Client: The target is adenosylmethionine decarboxylase from a Nitrososphaeria archaeon: MDRWKIYLVMRPTSNRIDAGMRGLHLIVDMYGCGEDVLRDKNYIYNVLLELPDYLKLTRLSEPFVEEYDNPSPGVSGFVIIGESHISIHTFVEDGLATVDVYACKEFNVEDAILYLTMKFSPERFQKHILKRGD

The starting minibinder is: MAGMSRRARRRVRKYAENIAKYPLPDRSIYYFSFRAYLEKADPGDMTREMKERVLSLAEELGRYVDSSAEEAARIARRLIALVEEAEREERR

Co-folded model of the target and the binder:
Amino acid sequence: MDRWKIYLVMRPTSNRIDAGMRGLHLIVDMYGCGEDVLRDKNYIYNVLLELPDYLKLTRLSEPFVEEYDNPSPGVSGFVIIGESHISIHTFVEDGLATVDVYACKEFNVEDAILYLTMKFSPERFQKHILKRGD
Amino acid sequence: MAGMSRRARRRVRKYAENIAKYPLPDRSIYYFSFRAYLEKADPGDMTREMKERVLSLAEELGRYVDSSAEEAARIARRLIALVEEAEREERR
Repeated sequence: MDRWKIYLVMRPTSNRIDAGMRGLHLIVDMYGCGEDVLRDKNYIYNVLLELPDYLKLTRLSEPFVEEYDNPSPGVSGFVIIGESHISIHTFVEDGLATVDVYACKEFNVEDAILYLTMKFSPERFQKHILKRGD
Repeated sequence: MAGMSRRARRRVRKYAENIAKYPLPDRSIYYFSFRAYLEKADPGDMTREMKERVLSLAEELGRYVDSSAEEAARIARRLIALVEEAEREERR
């Protein structure tokens, strides 16, 4: 069993943020991430594959992921989910991962951030939560 | 090697500072991320004895992280004290 799933069972389940009329947009910037995961195209692909299921969101496509090294190494990817998307962009030399989670229905923002921080091991994160169409 | 590598001192200090700084829910997120770091940490990052001390404080911290900001901060400061101890040992 994945340890992050065990940690979720141990957390209070009442920490949810109500969506606006057209959903929630979570923006997470993660600093001081491990370089090995930030450059790993397959790791990013698997995050985009797993995160919708974890948040109980419907994935509509396979993730699309590209890596490049001009002007600096990074991986960019996204996946289409029901009426929205999840995207990830990594900046390996900066130790930075930027993530968008936009869904047109409620999802647990704390669970999303916990999943991401366990997968990327950042030293620090920033979050922004926007109600869409509210 | 001192009880913690430079990488481990940075990581432990940063997690402890964030746990002491942020309210819920972020405090809890940083705590669980800290536990995940400790489980995955490179064996060379801490001596066995220091890791046992850090894990003991992390267990104590888990009892309060969701219920008392004051107690969580107090325990986080003890973690920072371990980092400072390791820093002093390296300079000797």

All structures and binding outcomes here are predictions, with nothing measured.

Binder D66, in helix 3, has no stable target contact. If the binder carries D66→L, does binding get stronger?

Consultant: No, it is predicted to weaken. L66 rests against target P12, but that contact apparently does not repay replacing an acidic side chain with a hydrophobic one.

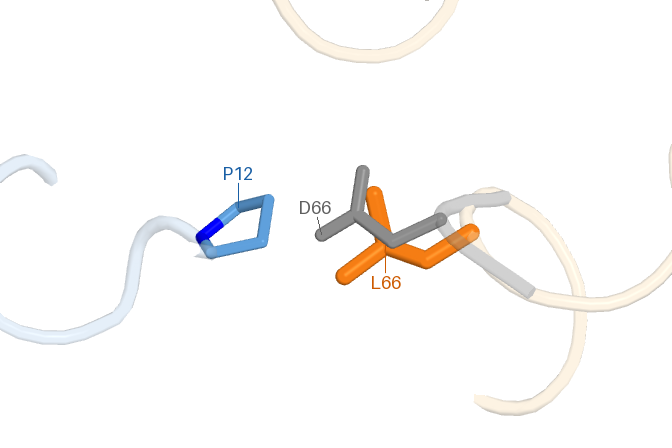
D66→L beside target P12, with the old side chain gray, the new one orange and the target blue. In every panel, a dashed line is a polar contact in that particular model; the text goes by what most predictions agree on, which may be fewer bonds.

Client: In binder helix 2, I29 nestles against target I113, L114 and F125, and S33 hydrogen-bonds to target T117. Could I29→Y + S33→N boost affinity?

Consultant: No, predicted affinity falls sharply. No reliable binding mode emerges. Tyrosine may crowd the hydrophobic patch, though either mutation could be responsible.

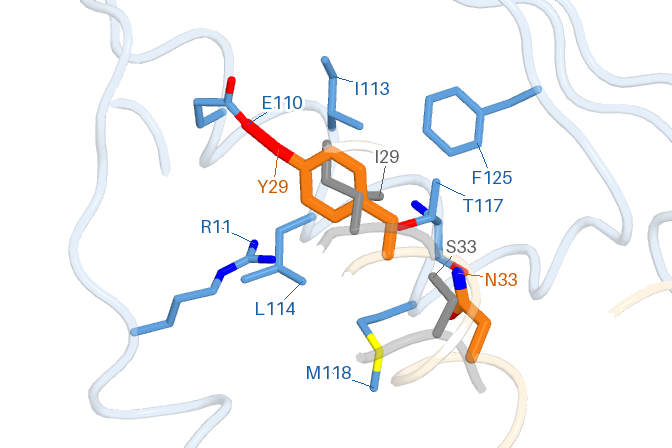
I29→Y + S33→N with target I113, L114, T117 and F125.

Client: Binder D26 touches target F125 and forms a salt bridge with target K127, while binder K51 has no lasting partner. Is D26→E + K51→L going to bind worse?

Consultant: Yes, it is predicted to bind worse. Its placement is uncertain, so contacts cannot explain why.

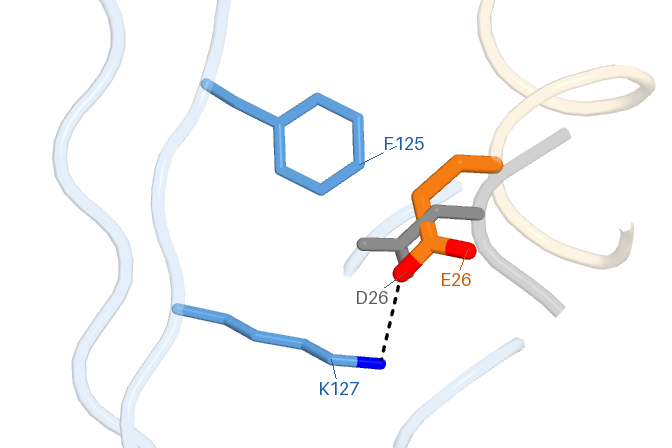
D26→E with target F125 and K127.

Client: Binder F32 lies against target Y7 and R11. Is D26→G + F32→N better, worse or the same as the starting design?

Consultant: Much worse, by prediction, with no dependable pose. Removing both a salt-bridging group and a hydrophobic ring plausibly leaves helix 2 poorly anchored.

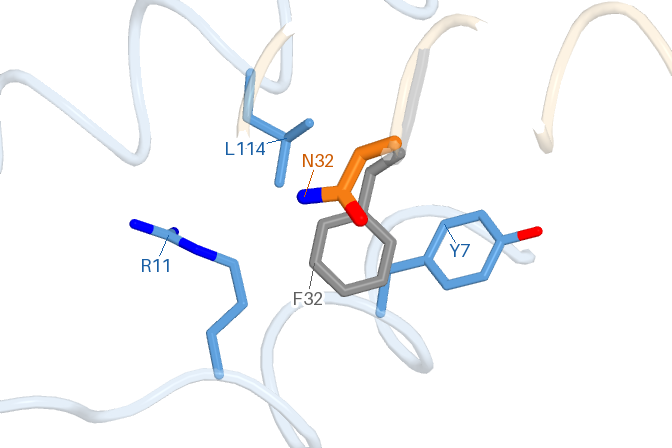
F32→N laid onto the earlier pose, with target Y7, R11 and L114.

Client: Returning to that ring and the unpartnered binder D66, where does F32→V + D66→E land relative to the start?

Consultant: Above it in the predictions, making it the best design so far. V32 meets target Y7, L8, L114 and M118, while E66 hydrogen-bonds to target Y7 and pairs with target R11. Compact valine may fit this hydrophobic surface better, and glutamate reaches farther than aspartate, but their contributions cannot be separated.

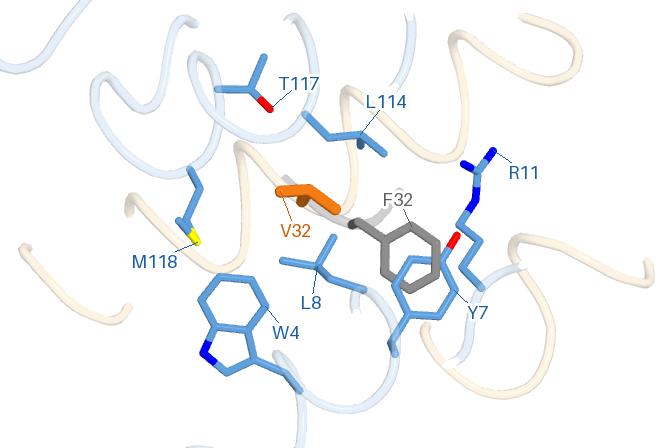
F32→V with target Y7, L8, L114 and M118.

Client: In that design, binder K14 only grazes target E123, and binder A36 touches target M118. Would K14→R + A36→M be a gain or a loss?

Consultant: A predicted gain, and both carry forward. From helix 1, R14 hydrogen-bonds to the target's G32 backbone and lies along its S121, P122 and E123. M36 reaches target W4, Y54, L114 and M118, probably filling space alanine leaves empty. The pose also shifts, with binder R10 switching from target E123 to D36. Either mutation could drive the gain.

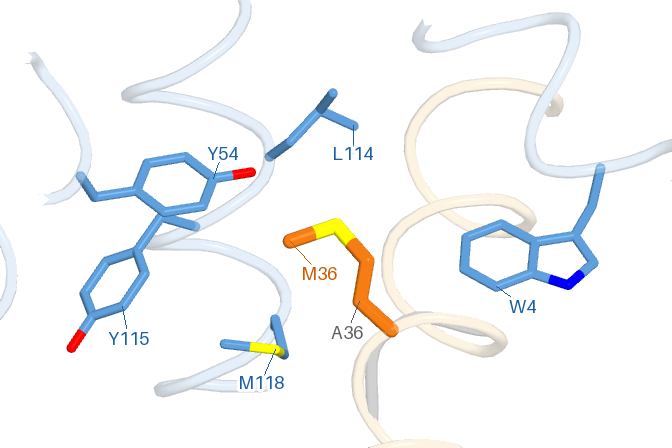
A36→M with target W4, Y54, L114 and M118, the old binder laid onto the new pose.

Client: Binder R10 now pairs with target D36, and binder K40 leans on target M118. With R10→N + K40→Y, does binding get stronger?

Consultant: No, it is expected to weaken greatly. Neither new residue holds a target contact. Asparagine is presumably too short, and lacks the charge, to replace arginine.

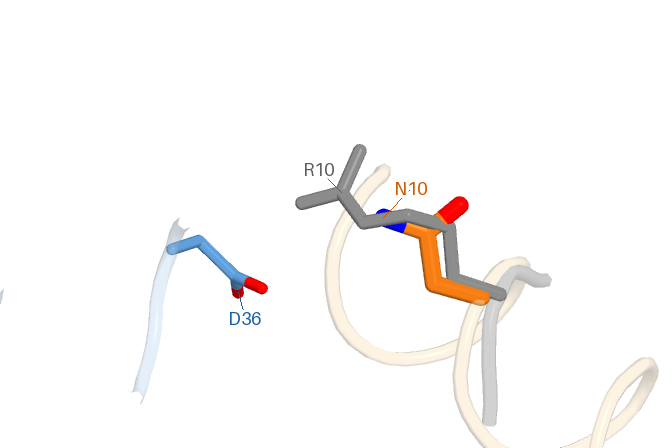
R10→N with target D36.

Client: Binder N18 hydrogen-bonds to the target's P122 backbone and touches its E123, while binder I29 contacts target L114. Could N18→Y + I29→R boost affinity?

Consultant: No, computed binding drops steeply, and no convincing complex forms. A charge against the hydrophobic patch may be costly, as may losing asparagine's backbone bond.

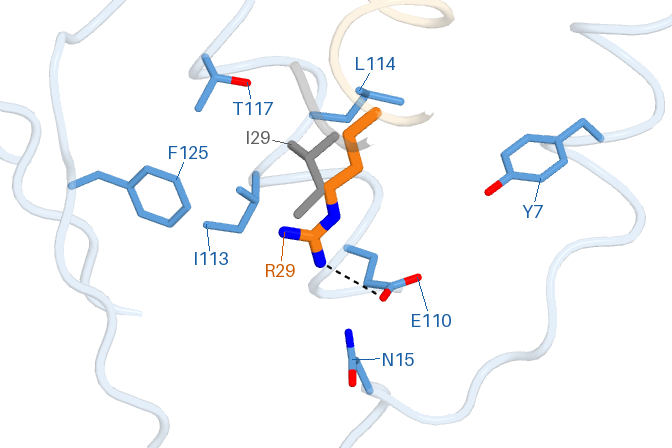
I29→R with target E110, I113, L114 and F125.

Client: Binder R7 forms a salt bridge with target D36, and binder R35 lies against target W4. Is R7→K + R35→K going to bind worse?

Consultant: Yes, far worse in the predictions. The pose shifts, K7 has no stable partner, and K35 sits near the positive target R3. Repulsion and lost tryptophan packing may both contribute, so conserving charge is no guarantee.

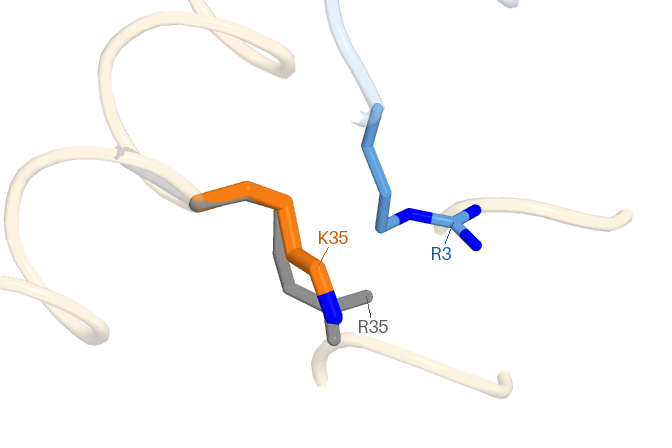
R35→K with target R3, the old binder laid onto the new pose.

Client: Binder R10 pairs with target D36, while binder E39 touches target W4, pairs with its K5 and sits near its like-charged D2. Is R10→M + E39→Q better, worse or the same as the best design so far?

Consultant: Worse, as modelled. M10 touches target G34 and Q39 stays on target W4, but neutral side chains cannot keep the salt bridges, which probably explains the decline.

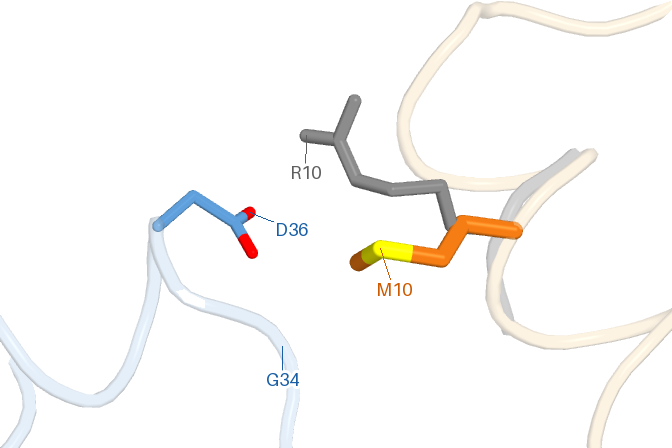
R10→M with target G34 and D36.

Client: With binder I29 on target L114 and binder E39 paired with target K5, where does I29→K + E39→G land?

Consultant: Far below the best design so far in predicted binding, without a trustworthy pose. Every replacement of I29 fares badly, suggesting a need for compact hydrophobic packing, although each comes with another mutation.

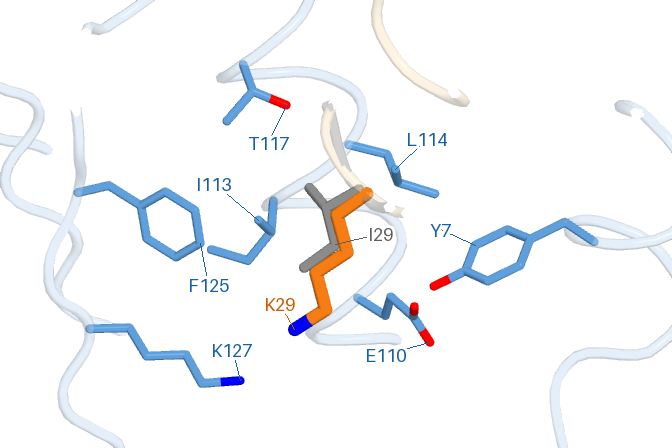
I29→K laid onto the earlier pose, with target I113, L114 and F125.

Client: Binder R14 contacts target G32 and S121 through E123, and binder N18 bonds to the target's P122 backbone. Would R14→K + N18→Y be a gain or a loss?

Consultant: A large predicted loss. In a shifted pose, K14 only brushes target E123 and Y18 rests on target R124. The lost backbone hydrogen bonds may be what helps position helix 1.

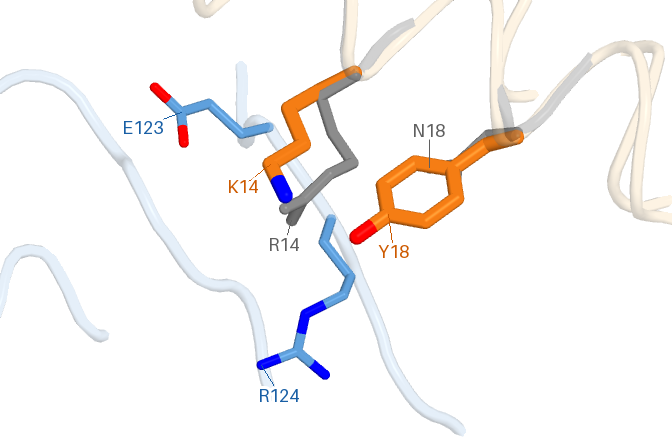
R14→K + N18→Y with target E123 and R124, the old binder laid onto the new pose.

Client: Binder Y15 bonds to the target's T117 and M118 backbone and touches its S121, while binder Y30 meets target F125. With Y15→W + Y30→E, does binding get stronger?

Consultant: No, it is predicted to weaken severely, and the mutant cannot be placed reliably. Tryptophan may be too bulky, and glutamate is probably a poor substitute for aromatic packing.

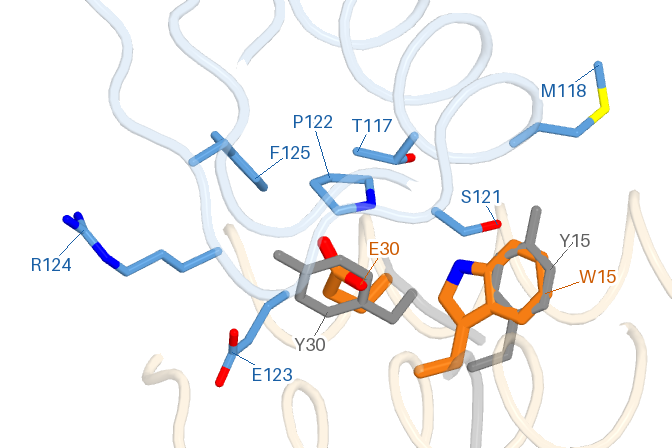
Y15→W + Y30→E with target T117, M118, S121 and F125.

Client: Binder P23 sits in a loop, without persistent target contact. Could P23→G boost affinity?

Consultant: No, it greatly reduces predicted binding. G23 has no partner either, yet the pose shifts, and binder R10 and R11 lose target D36 and Y43, respectively. Proline's rigidity may keep the binding helices aligned.

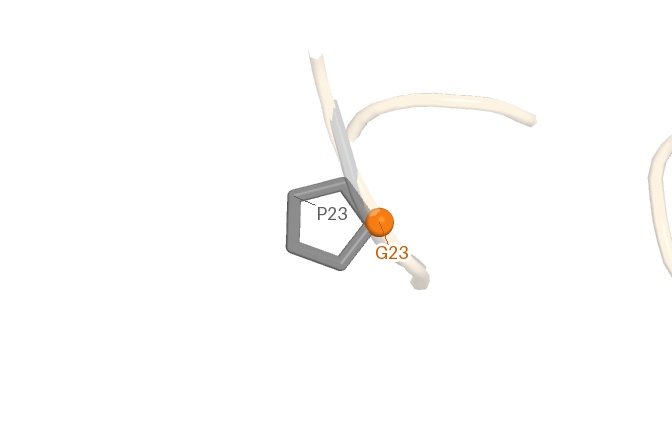
P23→G, the old binder laid onto the new pose, with no target residue close enough to draw.

Client: Back at binder R7, which pairs with target D36, is R7→S going to bind worse?

Consultant: No, it is predicted to bind better, and it is kept. S7 hydrogen-bonds to target D36, while binder R11 and Y15 gain hydrogen bonds to target S121. A small side chain may let helix 1 settle, with binder R10 already supplying a salt bridge.

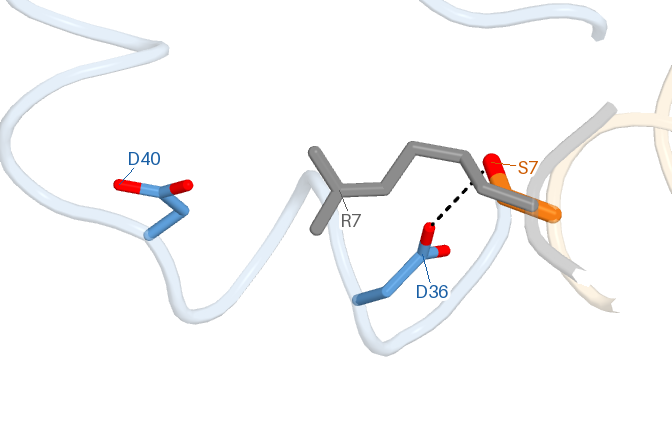
R7→S with target D36 and D40.

Client: Binder Y15 now bonds to target S121 as well as the T117 and M118 backbone, while binder loop residue M46 has no regular partner. Is Y15→H + M46→F better, worse or the same?

Consultant: Better, by prediction, so both carry forward. H15 keeps target S121 but drops the backbone bonds, and F46 makes no stable target contact. Binder S33 trades a backbone bond for packing on target L114, and binder S7 loses its bond to target D36. These contacts do not clearly explain the gain.

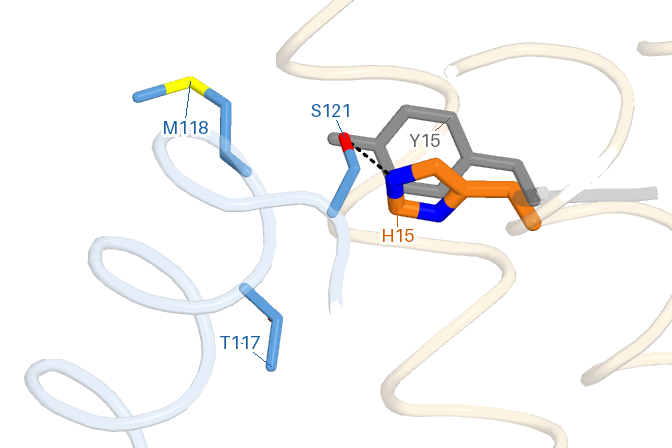
Y15→H with target T117, M118 and S121.

Client: Binder Y31 touches target W4, and binder V32 touches target W4, Y7, L8 and L114. Where does Y31→L + V32→I land relative to the best design so far?

Consultant: On par in predicted binding, and it is not adopted. L31 loses its contact and I32 retains only target L114. The contacts do not show why this is tolerated.

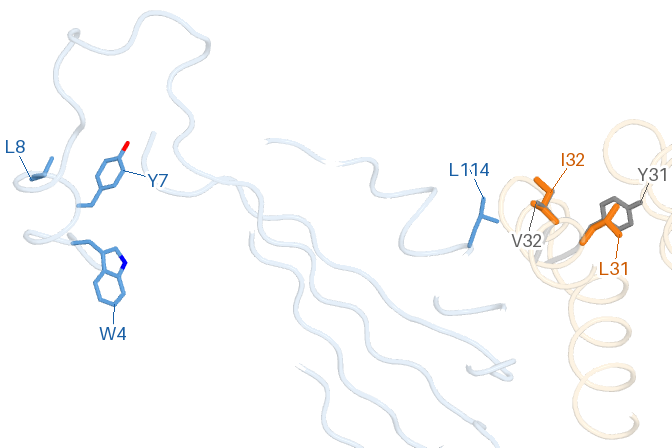
Y31→L + V32→I with target W4, Y7, L8 and L114.

Client: Which design is best overall?

Consultant: The one carrying R7→S + K14→R + Y15→H + F32→V + A36→M + M46→F + D66→E. It has a confidently modelled interface and is predicted to bind far better than the start: MAGMSRSARRRVRRHAENIAKYPLPDRSIYYVSFRMYLEKADPGDFTREMKERVLSLAEELGRYVESSAEEAARIARRLIALVEEAEREERR

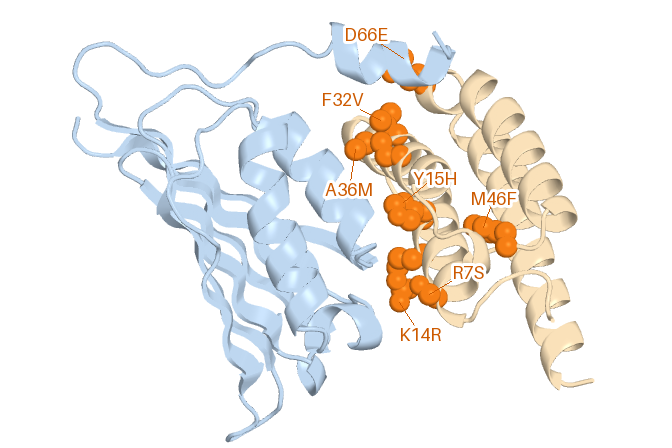
The final complex, with the target pale blue, the binder pale orange and the mutated side chains as orange spheres.

Client: What does this target want from a binder?

Consultant: The predictions favor a polar helix 1. Binder R10 pairs with target D36, binder R11 hydrogen-bonds to target Y43 and S121, and binder R14, H15 and N18 follow the target's S121 to E123 stretch. Serine is preferred to arginine at binder position 7.

On helix 2, they favor hydrophobic side chains: binder I29, Y30, V32 and M36 cover a surface including target W4, L114, M118 and F125. Alongside, binder R35 rests on target W4 and binder E39 pairs with target K5.

They disfavor glycine in place of binder P23. Less certainly, because the evidence comes from paired mutations, they also disfavor charge or bulk at binder position 29, neutral residues at 10, tyrosine at 18, and lysine at 14 or 35.